Tuning a minibinder against ribonuclease P protein

The target is the ribonuclease P protein component from Prosthecochloris.

Target sequence: MNQVIRNTLGKNEILRGRKQIAGLFASGKSFRRGILRILYTSVNRRDDDTLQDAAQVLFVVSKRAVPRATRRNRIRRLMREAYRHEKSSAVACARSLARKSGKSLCMALIYTGRTGSALSVDMLRKEINGLLEDVIRNLDAENDQDCRNAESP

Starting binder: SLLEKLEELYEYLKEEAGDGESQAVARFVKSFIKLLAESEEEIDVKGLEKLLERVREKFGGNNEEIEQAFIAVEAFKDQ

A model of the two together, with the target as the first chain:
Amino acid sequence: MNQVIRNTLGKNEILRGRKQIAGLFASGKSFRRGILRILYTSVNRRDDDTLQDAAQVLFVVSKRAVPRATRRNRIRRLMREAYRHEKSSAVACARSLARKSGKSLCMALIYTGRTGSALSVDMLRKEINGLLEDVIRNLDAENDQDCRNAESP
Amino acid sequence: SLLEKLEELYEYLKEEAGDGESQAVARFVKSFIKLLAESEEEIDVKGLEKLLERVREKFGGNNEEIEQAFIAVEAFKDQ
Repeated sequence: MNQVIRNTLGKNEILRGRKQIAGLFASGKSFRRGILRILYTSVNRRDDDTLQDAAQVLFVVSKRAVPRATRRNRIRRLMREAYRHEKSSAVACARSLARKSGKSLCMALIYTGRTGSALSVDMLRKEINGLLEDVIRNLDAENDQDCRNAESP
Repeated sequence: SLLEKLEELYEYLKEEAGDGESQAVARFVKSFIKLLAESEEEIDVKGLEKLLERVREKFGGNNEEIEQAFIAVEAFKDQ
């Protein structure tokens, strides 16, 4: 086992930078499950981004969907908590992609529910797990790889 | 400025579209996101949101395309 993926969420795992975010919104692919949507894309790693992880994510709760800032902050925290528990397979896939092709996986998790929706970390974990599996499946097909299976001796 | 460039783009597309077509909105949103990415200026979130409301009101709302732009502004907000 090369590296243990922990359920913490470090600042090197947070997507930053206008060019990466714009690329995600301009050409990212999308999946929806329940009250969440994911956008994702793979981008070439820049030499000056060596401190960033192979999988990078940001969490978006729009003012139009949830007008109160304190509620938006709470939803973002719940989404972040849920993601850090479900991320391991997607991070492993992203690390394989980085080794094979020098690309990073960039993601946005977007809340699409209503301001009054009842939320729990467990519900969000289930939806995020499904969305991340959708992303992994598409990345495997697009890059002719199997991120979760090693070749057996 | 970024906002001035985007207002000019809106006026240009408004003249070309003229009929509130969803393709004009989609083209605006694509260029909107590209110009946000290319700009090194501090983001005027309120100005951009006001412009996006004008686009939505004028063209009668491809709600998905305009919503994508609002989500993008939210994503760029701290960048």

Nothing here is measured: all structures and outcomes are computed predictions.

The first candidate changes binder glutamate 40 to serine, lysine 58 to phenylalanine and glutamine 68 to isoleucine. In the starting design, our initial template, Glu40 grazes target Arg18, Lys58 has no stable contact, and Gln68 hydrogen-bonds to target Arg37 and the Phe25 backbone. In the computational screen, these replacements are predicted to weaken binding. Ile68 rests against target Phe25, Arg37 and Leu39, but its side chain cannot hydrogen-bond, which may contribute.

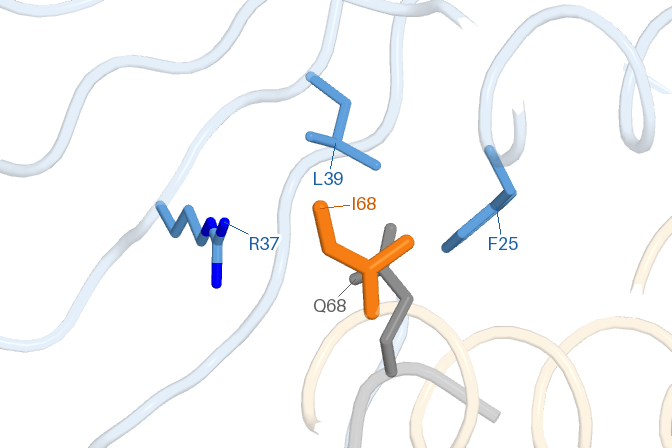
Glutamine 68 to isoleucine, with the old side chain gray, the new one orange, and target Phe25, Arg37 and Leu39 blue. Dashes in these pictures mark polar contacts in a single prediction; some don't hold up in repeat predictions, and the text doesn't count them.

Next come glutamate 49 to aspartate, arginine 56 to asparagine and isoleucine 71 to glycine. Glu49 brushes target Lys63, Arg56 lies near the similarly charged target Arg64, and Ile71, on the binder's fourth helix, covers target Phe25, Val60 and Ile110. With these included, the binder is expected to fall far short of the template. Glycine has no side chain, so it probably leaves that hydrophobic patch unfilled.

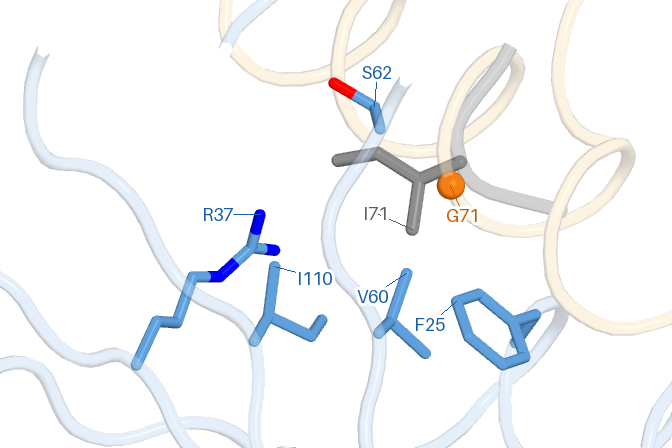
Isoleucine 71 to glycine, facing target Phe25, Val60 and Ile110.

Another candidate takes arginine 56 to tyrosine, alanine 72 to phenylalanine and glutamate 74 to valine. The originals sit by target Arg64, Phe25, and Val60 plus Ser62, respectively. Modified this way, the binder loses predicted affinity. Phe72 additionally reaches target Ile21 and Ala22, but binder Phe76 loses both, suggesting crowding. Val74 also gives up target Ser62.

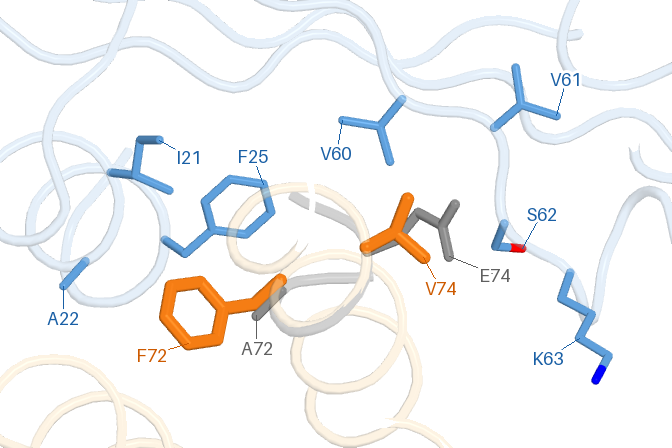
Glutamate 74 to valine and alanine 72 to phenylalanine, with target Ile21, Phe25 and Val60.

Now take leucine 36 to methionine, phenylalanine 70 to threonine and phenylalanine 76 to glutamine. Leu36 skims target Arg18, Phe70 leans on target Arg64, and Phe76 contacts target Arg18, Ile21 and Ala22. Following these replacements, modelled binding is about unchanged, and the template stays. Thr70 loses its contact, while Gln76 hydrogen-bonds to the target's Arg18 backbone, so gains and losses may cancel.

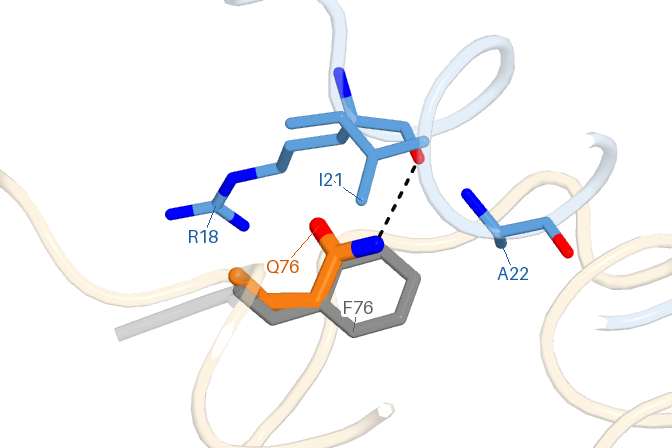
Phenylalanine 76 to glutamine, beside target Arg18, Ile21 and Ala22.

In the binder's loops, a candidate changes glutamate 40 to histidine, isoleucine 43 to phenylalanine and glutamine 79 to tyrosine. The first two adjoin target Arg18, while Gln79 touches target Ile21 and hydrogen-bonds to the Gly17 backbone. The screen predicts much weaker binding. Phe43 keeps its packing, but Tyr79 loses the backbone bond and binder Glu41 loses its own to target Arg18, plausibly loosening this edge.

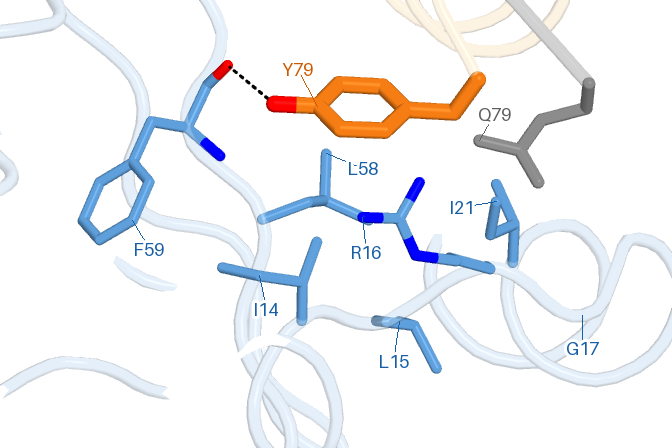
Glutamine 79 to tyrosine, near target Arg16, Gly17 and Ile21.

On the fourth helix, consider glutamate 67 to lysine, phenylalanine 70 to leucine and alanine 75 to glutamine. Glu67 forms a salt bridge with target Arg64, Phe70 lies against that arginine, and Ala75 meets target Phe25. Carrying this set, the binder is expected to trail the template badly. No reliable pose emerges, so charge repulsion at 67 and excess bulk at 75 are only guesses.

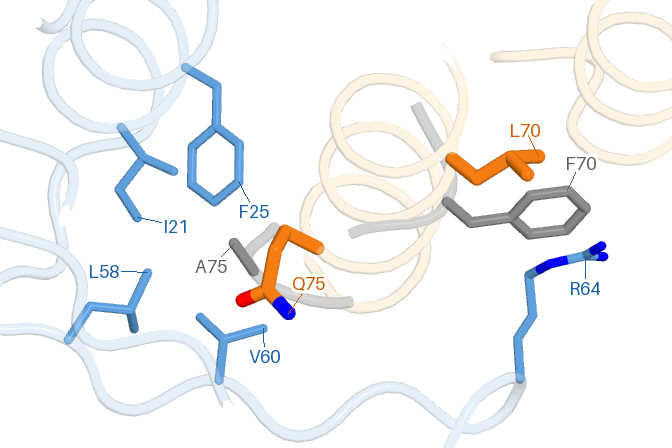
Alanine 75 to glutamine and phenylalanine 70 to leucine, with target Phe25, Val60 and Arg64.

The next set is leucine 36 to tyrosine, arginine 56 to histidine and alanine 72 to glycine, at positions near target Arg18, Arg64 and Phe25, respectively. Through these changes, computed affinity falls sharply. The binder's placement is too uncertain for contacts to explain why, though glycine could both remove packing and destabilize the helix.

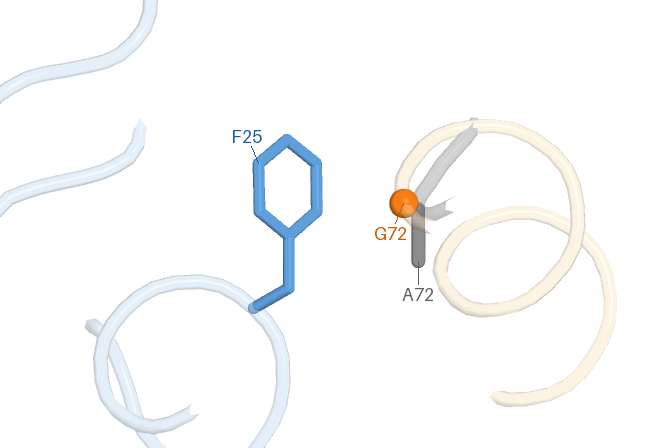
Alanine 72 to glycine, opposite target Phe25.

Then come lysine 30 to glutamate, glutamate 42 to aspartate and alanine 72 to leucine. Lys30 has no lasting target partner, Glu42 grazes target Arg18, and Ala72 touches target Phe25. After these replacements, the complex shows improved predicted binding, and all three enter the template. Leu72 spans target Ile21 and Phe25, while binder Glu74 gains a salt bridge to target Arg72 and a hydrogen bond to the Lys63 backbone. Leucine may fill this space with less crowding than phenylalanine, although it is never tested alone.

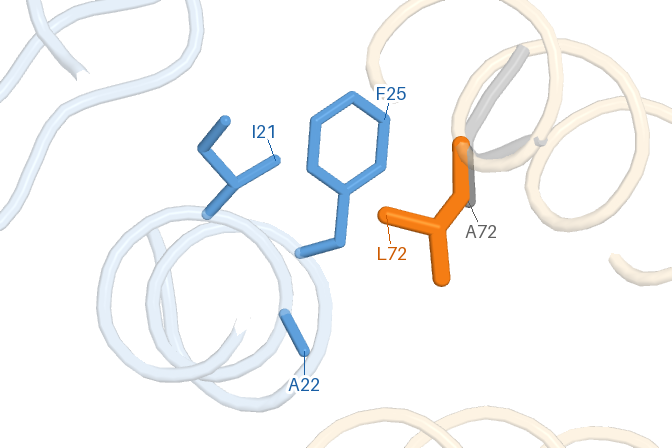
Alanine 72 to leucine, with target Ile21, Ala22 and Phe25.

On this template, a candidate changes leucine 36 to tyrosine, glutamate 67 to aspartate and alanine 75 to lysine. The originals brush target Arg18, pair with Arg64 and rest on Phe25, respectively. Binding is predicted to weaken greatly. There is no dependable pose to inspect, but a long, charged lysine seems ill suited to alanine's hydrophobic surroundings.

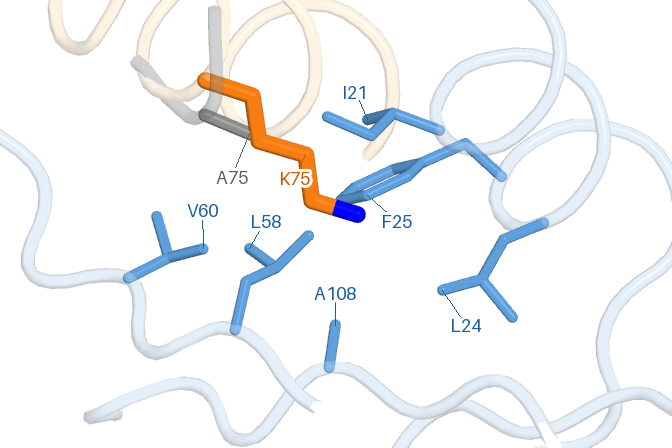
Alanine 75 to lysine, laid onto the template's pose near target Ile21, Phe25 and Val60.

Next are glutamate 53 to lysine, glutamine 68 to aspartate and aspartate 78 to glutamate. Glu53 pairs with target Arg64, Gln68 engages target Phe25 and Arg37, and Asp78 just reaches target Phe59 and Arg76. As long as these are included, the binder is expected to underperform the template. Asp68 and Glu78 form salt bridges to target Arg37 and Arg76, respectively, but losing the Arg64 pairing at 53 and the Phe25 contacts at 68 may outweigh them.

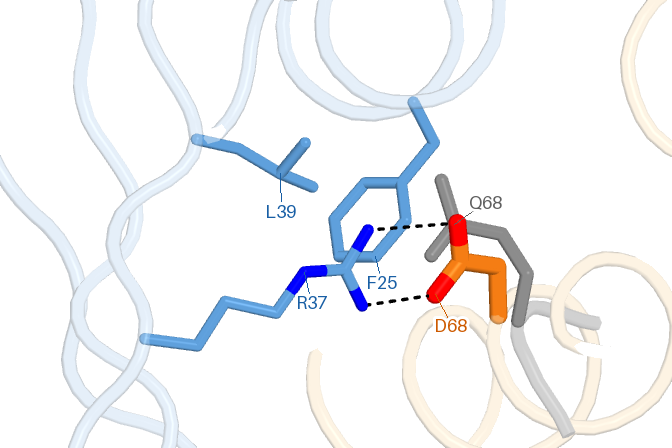
Glutamine 68 to aspartate, beside target Phe25, Arg37 and Leu39.

Another candidate combines glutamine 68 to isoleucine, phenylalanine 70 to isoleucine and isoleucine 71 to glycine. Together, the originals contact target Phe25, Arg37, Val60, Arg64 and Ile110. So modified, the binder suffers a large drop in predicted affinity. It cannot be placed with confidence, but stripping the hydrophobic side chain from 71 is again a reasonable suspect.

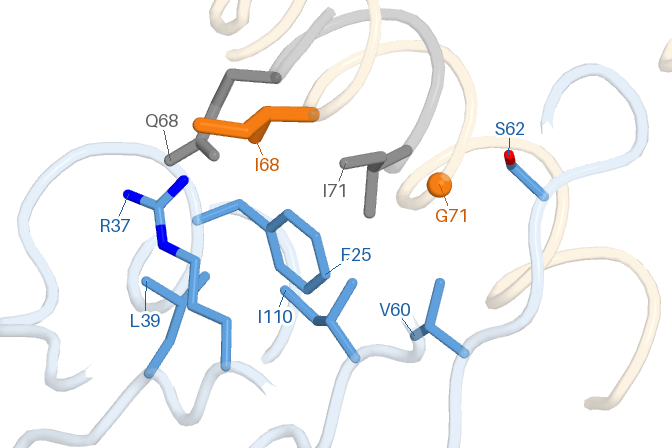
Isoleucine 71 to glycine and glutamine 68 to isoleucine, with target Phe25, Arg37, Val60 and Ile110.

Now consider leucine 36 to isoleucine, glutamate 41 to aspartate and glutamate 67 to isoleucine. Leu36 skims target Arg18, Glu41 makes a backbone hydrogen bond to it, and Glu67 pairs with target Arg64. Following these replacements, modelled binding is severely impaired. Ile36 now packs against target Arg18 and Asp41 keeps the bond, whereas Ile67 has no partner. The lost negative charge is the likeliest cause.

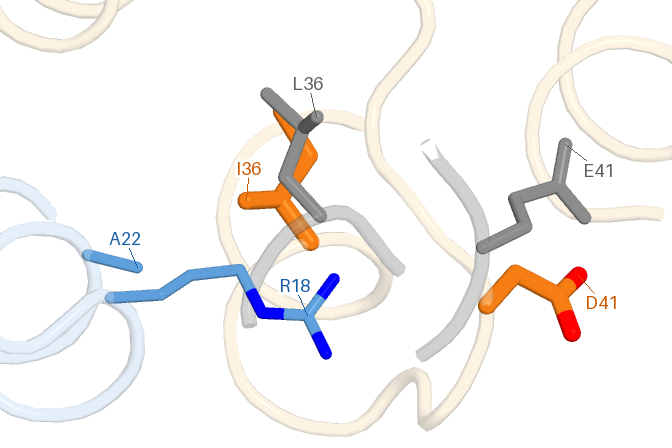
Glutamate 41 to aspartate and leucine 36 to isoleucine, near target Arg18 and Ala22.

The next candidate has glutamine 68 to lysine, glutamate 74 to phenylalanine and glutamine 79 to asparagine. The originals' polar partners include target Arg37, Arg72 and the Gly17 backbone, respectively. The screen predicts a steep loss of binding. Without a trustworthy pose the cause stays open, though lysine could repel target Arg37 and phenylalanine cannot form a salt bridge.

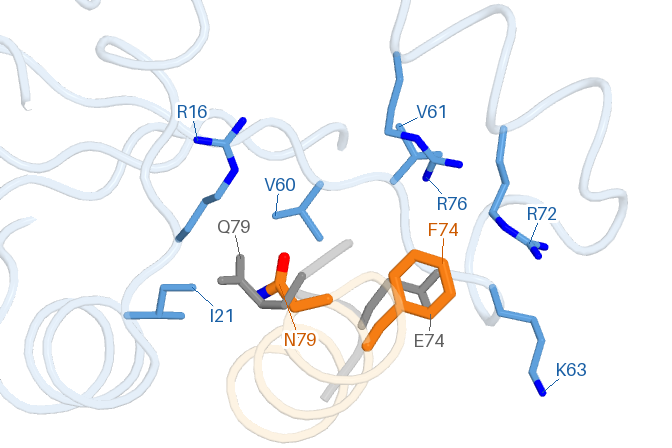
Glutamate 74 to phenylalanine and glutamine 79 to asparagine, with target Arg16, Ile21, Val60 and Arg72.

Take isoleucine 33 to histidine, arginine 56 to leucine and phenylalanine 70 to valine. Ile33, on the second helix, touches target Ala22 and Ala26, and the others adjoin target Arg64. With this set in place, the binder is expected to lag far behind the template. His33 shifts to target Phe25 and Ala26, while Val70 and binder Glu53 disengage from target Arg64. Since losing Phe70 is tolerated in the threonine candidate, the polar histidine or the broken salt bridge may matter more.

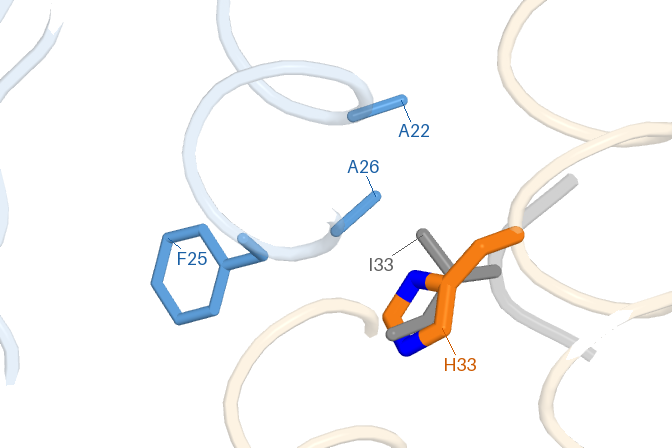
Isoleucine 33 to histidine, facing target Ala22, Phe25 and Ala26.

Then come glutamate 40 to serine, phenylalanine 76 to isoleucine and aspartate 78 to glutamate. Glu40 grazes target Arg18, Phe76 lies against target Arg18 and Ile21, and Asp78 brushes target Phe59 and Arg76. Through these replacements, predicted affinity rises, and this candidate becomes the template. Ile76 retains target Arg18, binder Leu72 gains target Ala22, and the longer Glu78 forms a salt bridge with target Arg76. That bridge probably helps, though it does not rescue the earlier candidate containing it.

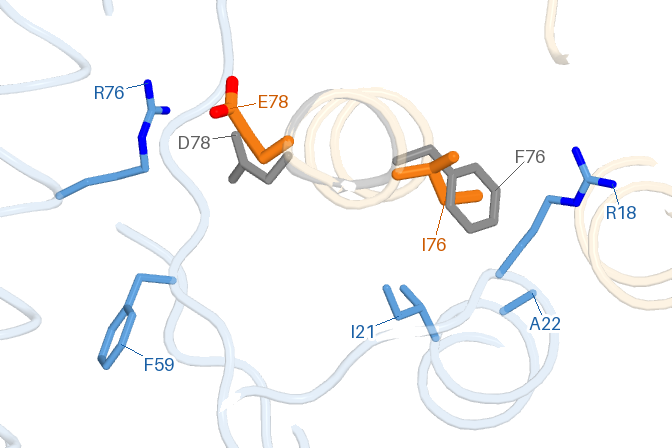
Phenylalanine 76 to isoleucine and aspartate 78 to glutamate, with target Arg18, Ile21 and Arg76.

Next are isoleucine 33 to methionine, glutamate 53 to lysine and glutamate 67 to glutamine. Ile33 contacts target Ala22 and Ala26, and both glutamates pair with target Arg64. After these changes, the complex shows impaired computed binding. Met33 moves toward target Phe25, Lys53 has no partner, and Gln67 offers target Arg64 only a hydrogen bond. Poorer charge complementarity is a plausible reason.

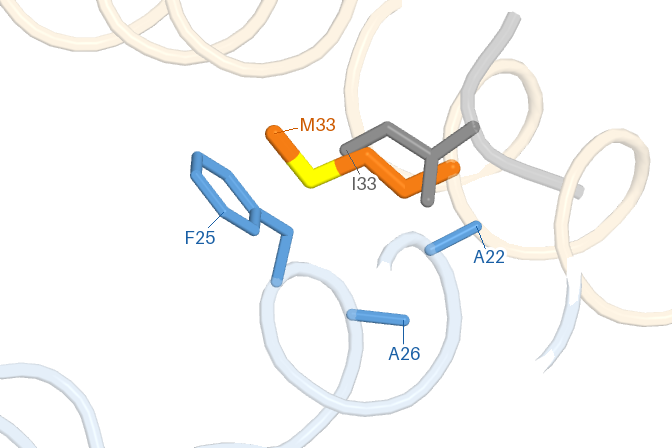
Isoleucine 33 to methionine, beside target Ala22, Phe25 and Ala26.

Another candidate changes glutamate 41 to aspartate, arginine 56 to lysine and glutamate 67 to aspartate. Glu41 bonds to target Arg18, Arg56 sits near target Arg64, and Glu67 pairs with that arginine. The screen predicts essentially unchanged binding, so the template stands. Asp41 keeps its backbone bond, Lys56 rests against target Arg64, and Asp67 scarcely reaches it. Every charge is preserved, which may matter more than the exact salt bridge.

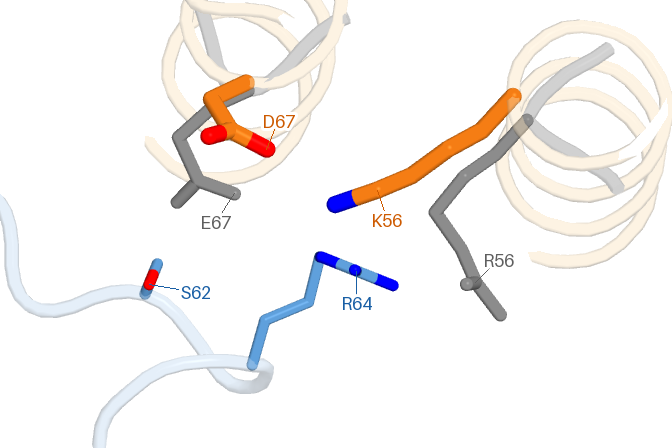
Arginine 56 to lysine and glutamate 67 to aspartate, near target Ser62 and Arg64.

The best predicted design carries lysine 30 to glutamate, glutamate 40 to serine, glutamate 42 to aspartate, alanine 72 to leucine, phenylalanine 76 to isoleucine and aspartate 78 to glutamate.

Final binder: SLLEKLEELYEYLKEEAGDGESQAVARFVESFIKLLAESSEDIDVKGLEKLLERVREKFGGNNEEIEQAFILVEAIKEQ

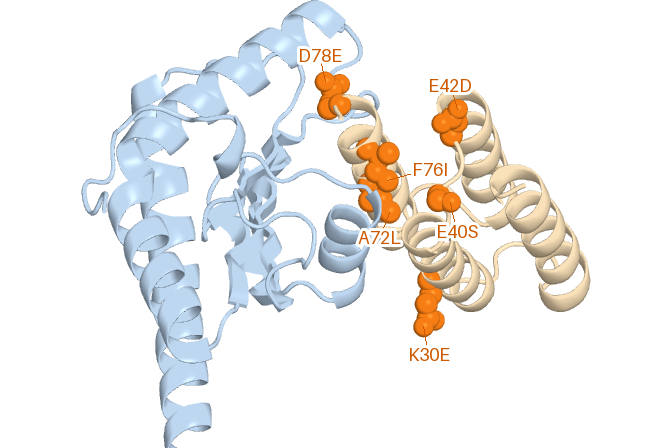
The final complex, with the target pale blue, the binder pale orange, and side chains that differ from the start as orange spheres.

The predictions favor a fourth helix with a hydrophobic face against target Ile21, Phe25, Val60 and Ile110. On the binder, that means isoleucine at 71, a medium aliphatic residue such as leucine at 72 and a small alanine at 75, supported by Ile33 from the second helix. Around this core they favor acidic side chains facing the target's arginines: binder positions 53 and 67 toward Arg64, 74 toward Arg72, and 78 toward Arg76. They also favor keeping binder Gln68 and Gln79 for hydrogen bonding, and the loop backbone that holds target Arg18. Binder positions 70 and 76 appear more tolerant.

Because the replacements come in groups, each preference is an inference. With that caution, the predictions argue against glycine at 71 or 72, long polar side chains at 75, and removing or reversing the negative charges at 53, 67 and 74.